Designing a nanobody against the toxin RelE

Our target is the addiction module toxin RelE from Bacillota: MNKITFESYKRKNGHDEFIEWIQKLPKKDSAKLLRIIKETEVNGMLVAQRLKWVKKIDTNLYELRSKVGSNIQRAIYFHVVNGRYVITHGFTKKNAKTPLHEIEHAKEIRKEWYNHEN

Our starting binder is a nanobody of 117 residues: QVQLQESGGGLVQPGGSLRLSCAASGSILIAYAVGWYRQAPGKQREPVAISEFDGSTRYAEPVKGRFTISRDNAQNKVYLQMNSLKPEDTAVYYCWLEAILGGGSSWGQGTQVTVSS

This is the structural model for those sequences.
């Protein structure tokens, strides 16, 4: 009924930046992040928020958060409509705050996504 | 988008072995649950073996201990090793993928496995 779905943004040439990045991560890190995404779809945003799997980082920009030991991974996503969410890209966290360029990159992808919808 | 092609089916005697292979194109398998289903004549398609994205596997009870699913994400291939085959394993076997990022399911065309004396 209020089903949540994540999809990753695919450029017109077929490249999916998020999936290509995830493939390069250590196996435990990629498995953990993908599990968190799936569990968020199953359990909903309230549970994900309570478990600190997600966090708002800007207007209609959010972060999926994963950690394996000292390895910290983030995936930025935005809300489209109803239960649809689109992941823009992922990055490995090296600083306390999400770098500005990651936020700017996510905004570029979101703009591209909306342009394709129109 | 994702296209699946099965191979490795055929006729085999009871107790024999076969290895099914599925080539996936147009996707990167790491973000998929993958598996094998089968459909015997007059029956509904049923799951046989599933490999989740995290490496965990699940098997239908009749095939546990005899069948092994594996995947090669780098080569975009899924395998089903079938040992100790029985006549009741006779079916069309289908390769199956389900995207975990909103892409839905994809099916292959199927490959016939016949276990008979």

Residues are numbered sequentially along each chain, not by an antibody scheme. Nothing here is measured: the structures are computed, and the effect of each substitution is inferred from those predictions.

The site on RelE is mostly helical. It offers a hydrophobic patch of Phe18, Ile19, Ile22, Leu34 and Ile37, along with the positive charges of Arg35 and Lys38 and a strand carrying Phe6. From the binder's CDR1, Ile28 rests on target Ile19 and Gln23, and Ile30 on target Ile22 and Gln23. From CDR2, Phe53 lies against target Leu34, Arg35 and Lys38, while Asp54 forms a salt bridge with that arginine. From CDR3, Ile100 touches target Leu34, Leu101 meets target Phe18, Ile19 and Ile37, and Gly102 makes a backbone hydrogen bond with target Phe6. We compare each mutant with the best design so far, which we call the parent.

We begin with leucine in place of Ile28. The predicted verdict: neutral. Leucine keeps the contacts with target Ile19 and Gln23 and also reaches Glu20, to no evident benefit, so the parent stays.

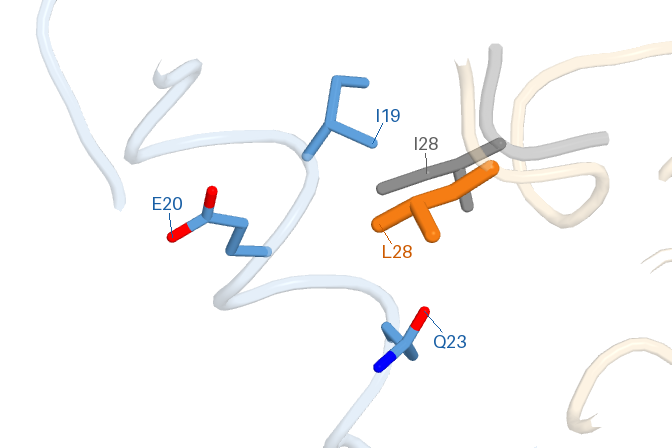
Leucine in place of Ile28 near target Ile19, Glu20 and Gln23, with the old side chain gray, the new one orange and the target's residues blue. Each close-up shows one of several predicted models, with close polar atoms joined by dashes; a bond that most other predictions lack is treated as absent in the text.

The model suggests that tyrosine in place of Phe53 leaves affinity lower than before. Phenylalanine lies against target Leu34, Arg35 and Lys38, whereas the mutant cannot be placed reliably. Perhaps the added hydroxyl is hard to accommodate there.

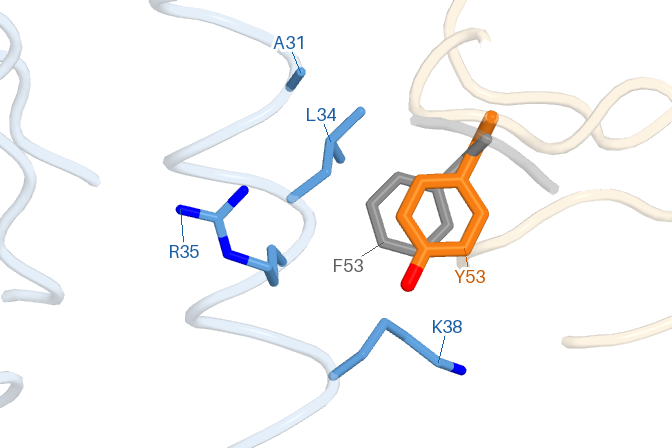
Tyrosine in place of Phe53, with target Ala31, Leu34, Arg35 and Lys38.

Putting proline in place of Ile28 is neutral for predicted binding. Proline touches target Ile19 and Gln23 just as isoleucine does, so this position seems to accept quite different nonpolar shapes. We keep isoleucine.

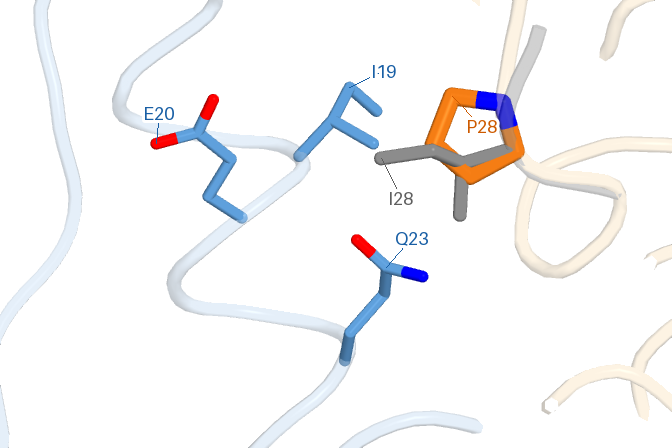
Proline in place of Ile28, with target Ile19, Glu20 and Gln23.

Modeling suggests that, with phenylalanine in place of Ile100, the binder loses affinity. Isoleucine sits against target Leu34, and the mutant has no dependable binding geometry. The ring is still hydrophobic, so its size or shape may be the trouble.

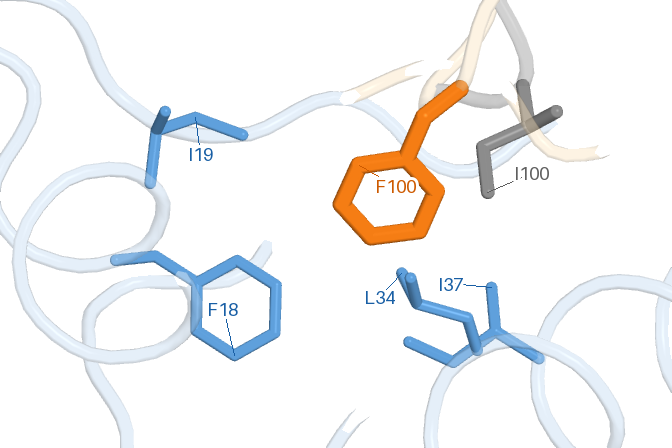
Phenylalanine in place of Ile100, with target Phe18, Ile19, Leu34 and Ile37.

Asparagine in place of Ile28, together with histidine in place of Phe53, appears to impair predicted binding severely. Two nonpolar side chains that touch the target become polar at once, and the model no longer settles on a complex. We cannot divide the blame between them.

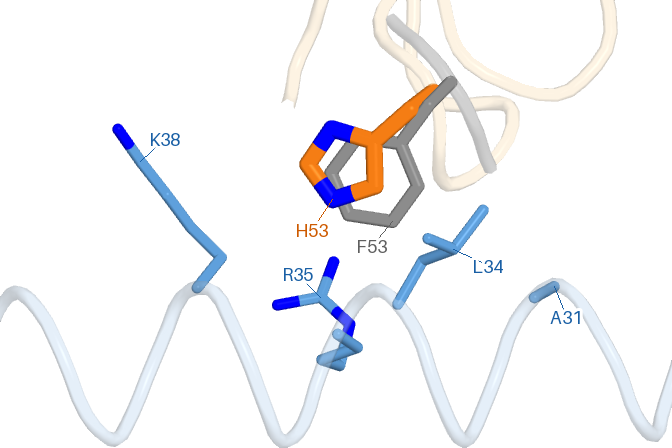
Histidine in place of Phe53, with target Ala31, Leu34, Arg35 and Lys38.

Aspartate in place of Ala33 in the binder is expected to raise affinity. This CDR1 alanine has no steady partner, but aspartate forms a salt bridge with target Lys38. The new charge pair presumably outweighs the loss of the contact between binder Ile100 and target Leu34. This mutant becomes the parent.

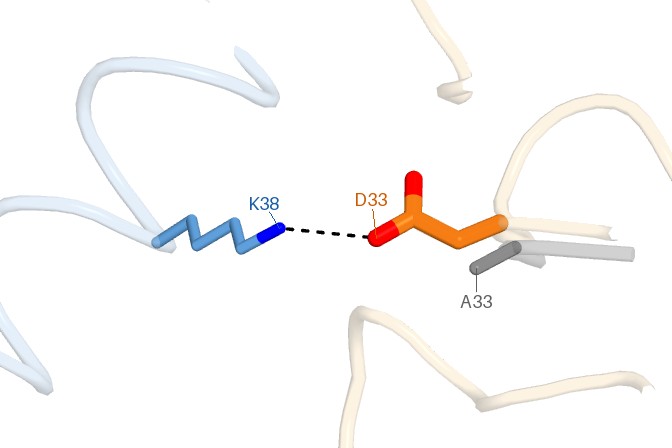
Aspartate in place of Ala33, with target Lys38.

Next comes isoleucine in place of Ser56, in CDR2. The computed verdict: neutral. Neither side chain holds a steady contact with RelE. Binder Phe53 loses a contact with target Ala31, apparently at little cost, and the parent stays.

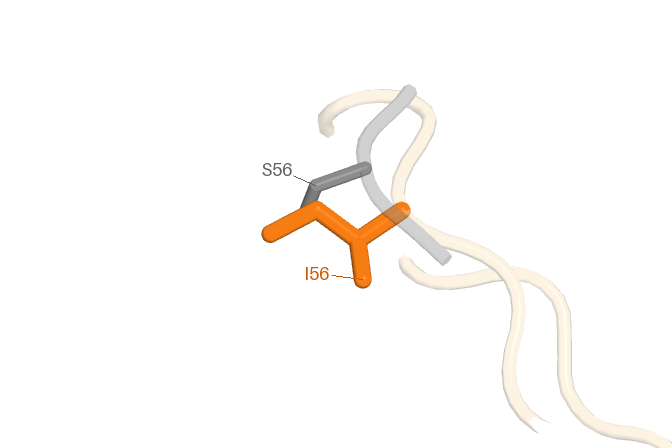
Isoleucine in place of Ser56, with no target residue close enough to be drawn.

The model suggests that phenylalanine in place of Ile30, with leucine in place of the binder's Ala31, leaves affinity higher than before. Phenylalanine keeps target Ile22 and Gln23 and adds Leu34. Leucine settles against target Ile19 and Leu34, which alanine only grazes. Elsewhere, binder Glu52 gains a salt bridge with target Lys38, binder Ile100 regains target Leu34, and binder Ile28 leaves target Ile19. Fuller coverage of the hydrophobic patch is a plausible reason, though we cannot credit either substitution alone. Both are carried forward.

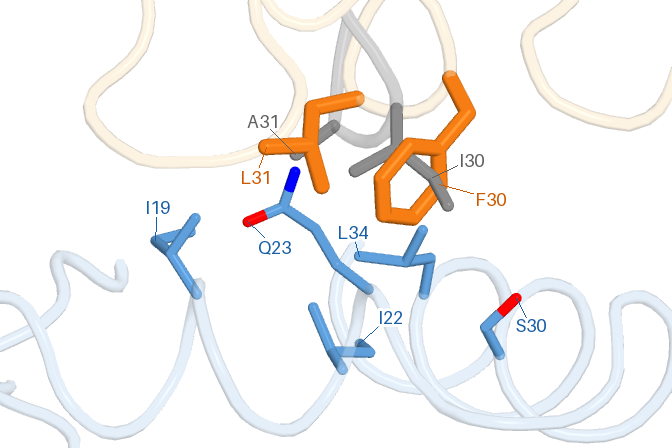
Phenylalanine and leucine in place of binder Ile30 and Ala31, with target Ile19, Ile22, Gln23, Ser30 and Leu34.

Putting glutamine in place of Phe53 and phenylalanine in place of Asp54 hurts predicted binding. Glutamine gives up the old ring's contacts with target Ala31, Leu34 and Arg35. The new phenylalanine lies against target Leu34, Arg35 and Lys38, but cannot replace aspartate's salt bridge. The binder shifts, and the bridges from its Asp33 to target Lys38 and its Glu52 to target Arg35 also break. The new packing seems a poor trade for those charge pairs.

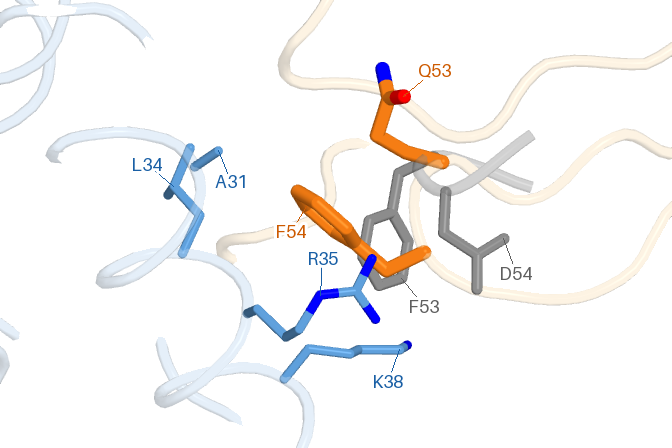
Glutamine and phenylalanine in place of Phe53 and Asp54, with the old binder laid onto the new pose beside target Ala31, Leu34, Arg35 and Lys38.

Modeling suggests that, with histidine in place of Phe53 and isoleucine in place of Ser56, the binder gains affinity. Histidine preserves the ring contacts with target Ala31, Leu34 and Arg35. It adds hydrogen bonds to the backbone of target Ala31 and Arg35, and both touches and hydrogen-bonds to Lys38. Binder Ile100 now reaches that lysine too, while Ile56 only brushes target Arg35.

The contacts point toward histidine, as does the earlier neutral result for Ile56, but histidine is not tested alone. Recall that it also appears in a far poorer mutant, with Asn28 on a different parent, so context evidently matters. We carry both His53 and Ile56 forward.

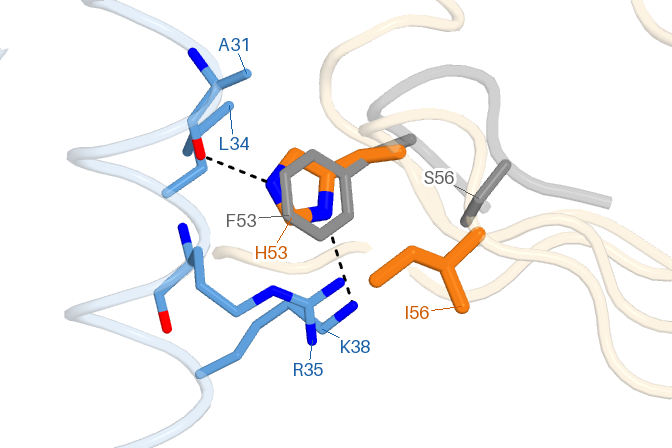
Histidine and isoleucine in place of Phe53 and Ser56, with target Ala31, Leu34, Arg35 and Lys38.

Tyrosine in place of Leu101, with glutamate in place of Gly102, appears to impair modeled binding greatly. In the parent, leucine nestles against target Phe18, Ile19 and Ile37, and glycine bonds to the backbone of target Phe6. The mutant yields no trustworthy complex. Added bulk or charge may disrupt this stretch of CDR3, but either substitution could be responsible.

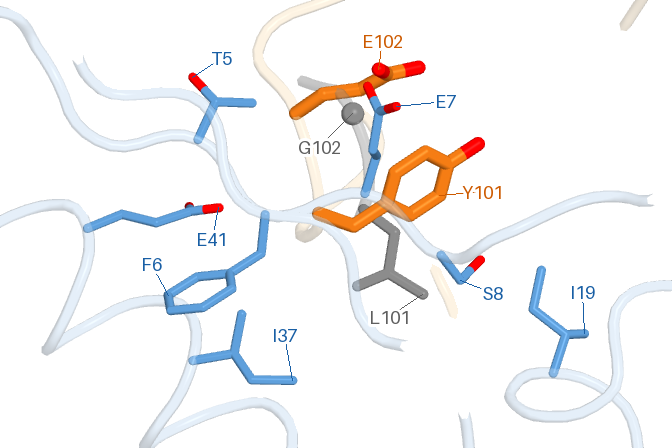
Tyrosine and glutamate in place of Leu101 and Gly102, laid onto the parent's pose near target residues including Phe6, Ile19, Ile37 and Glu41.

Serine in place of Phe30, with methionine in place of His53, is expected to lower affinity sharply. Serine is probably too small to span target Ile22, Gln23 and Leu34, and methionine lacks histidine's hydrogen-bonding nitrogens. The mutant's placement is uncertain, so we are reasoning from what is removed.

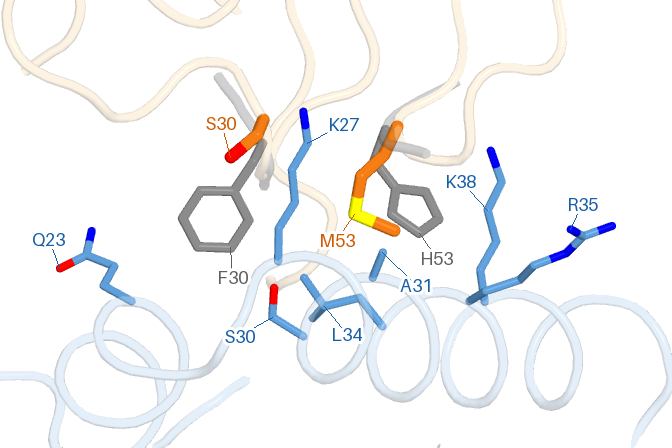
Serine and methionine in place of Phe30 and His53, with target residues including Gln23, Ala31, Leu34, Arg35 and Lys38.

Now take arginine in place of Phe30. The predicted verdict: a loss. Arginine still touches target Gln23, and it hydrogen-bonds to target Ser30 and the backbone of Ile22 and Gln23. But the ring's packing against target Ile22 and Leu34 is gone, and binder Leu31 loses Leu34 as well. Nonpolar coverage seems worth more here than extra hydrogen bonds.

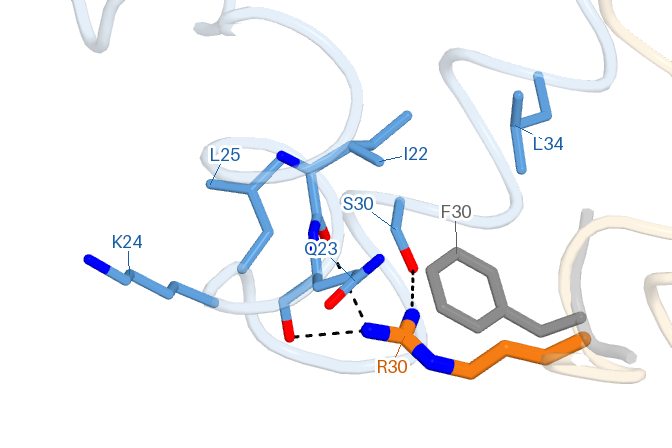
Arginine in place of Phe30, with target residues including Ile22, Gln23, Ser30 and Leu34.

The model suggests that tryptophan in place of Asp54, with tyrosine in place of Gly102, leaves affinity far lower than before. Tryptophan leans on target Arg35, but the salt bridge is gone. Tyrosine keeps the backbone bond to target Phe6, touches Glu7 and hydrogen-bonds to Ser8. Meanwhile binder Phe30 loses target Ile22, and binder His53 loses its hydrogen bonds to target Arg35 and Lys38. Gains along the strand apparently cannot repay the losses on the helices.

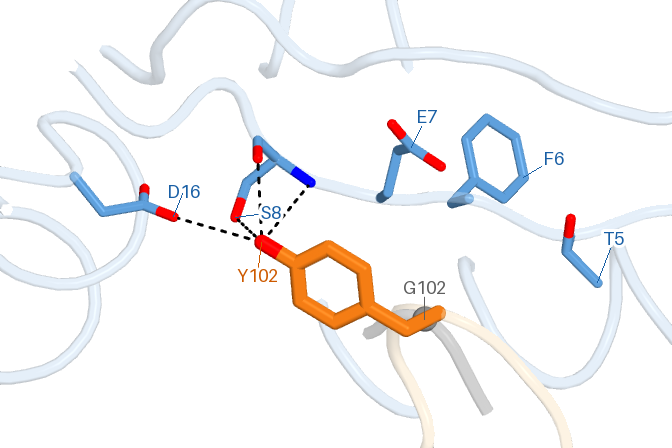
Tyrosine in place of Gly102, with target Thr5, Phe6, Glu7, Ser8 and Asp16.

Putting valine in place of Ile100 hurts predicted binding badly. Valine still touches target Leu34 but no longer reaches Lys38, and binder His53 loses both its packing and its hydrogen bond with that lysine. Isoleucine's one extra carbon may help hold this whole cluster together.

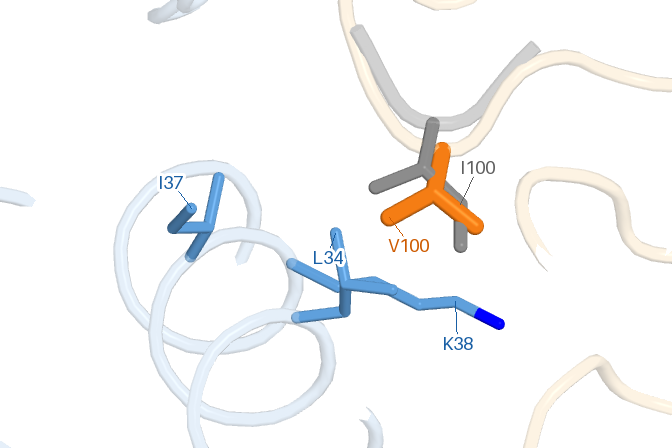
Valine in place of Ile100, with target Leu34, Ile37 and Lys38.

Modeling suggests that, with lysine in place of Glu98 in CDR3, the binder gains affinity. Glutamate has no steady target contact, and the new lysine lies near target Lys3, a like charge that would ordinarily repel it. The contacts do not explain this gain. The substitution is kept.

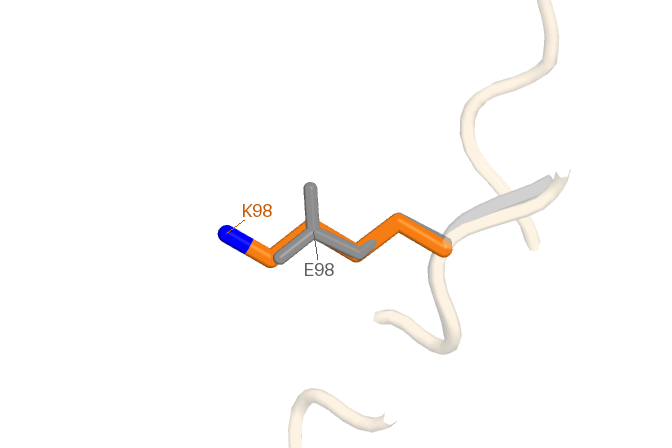
Lysine in place of Glu98, with no target residue close enough to be drawn.

That mutant is the best design overall, and it is predicted to bind far better than the start. It carries Phe30, Leu31, Asp33, His53, Ile56 and Lys98.

Here is its sequence: QVQLQESGGGLVQPGGSLRLSCAASGSILFLYDVGWYRQAPGKQREPVAISEHDGITRYAEPVKGRFTISRDNAQNKVYLQMNSLKPEDTAVYYCWLKAILGGGSSWGQGTQVTVSS

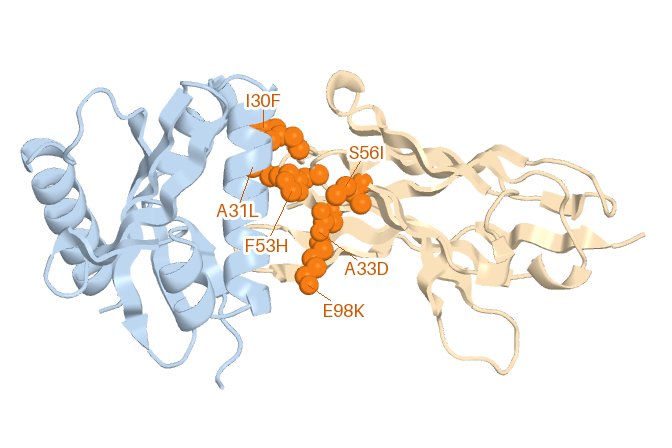
The whole final complex, with the target pale blue, the binder pale orange and the side chains that differ from the start as orange spheres.

So what does RelE want from a binder? The predictions favor generous nonpolar coverage of its hydrophobic patch, supplied here by Phe30, Leu31 and Leu101. At binder position 100 they favor isoleucine, which spans target Leu34 and Lys38, over both the smaller valine and the larger phenylalanine. Around target Arg35 and Lys38 they favor acidic side chains at binder positions 33, 52 and 54 and, in that setting, a histidine at 53 that can both pack and hydrogen-bond. They also favor lysine at 98, for reasons we cannot see, while positions 28 and 56 look more forgiving.

The predictions argue against trading the ring at binder position 30 for a polar side chain, or the acid at 54 for an aromatic one. They also favor leaving Leu101 and Gly102 alone beside the target's strand, though the evidence at 54, 101 and 102 comes only from paired substitutions. Above all, they favor new contacts that leave the hydrophobic packing and the network around target Arg35 and Lys38 intact.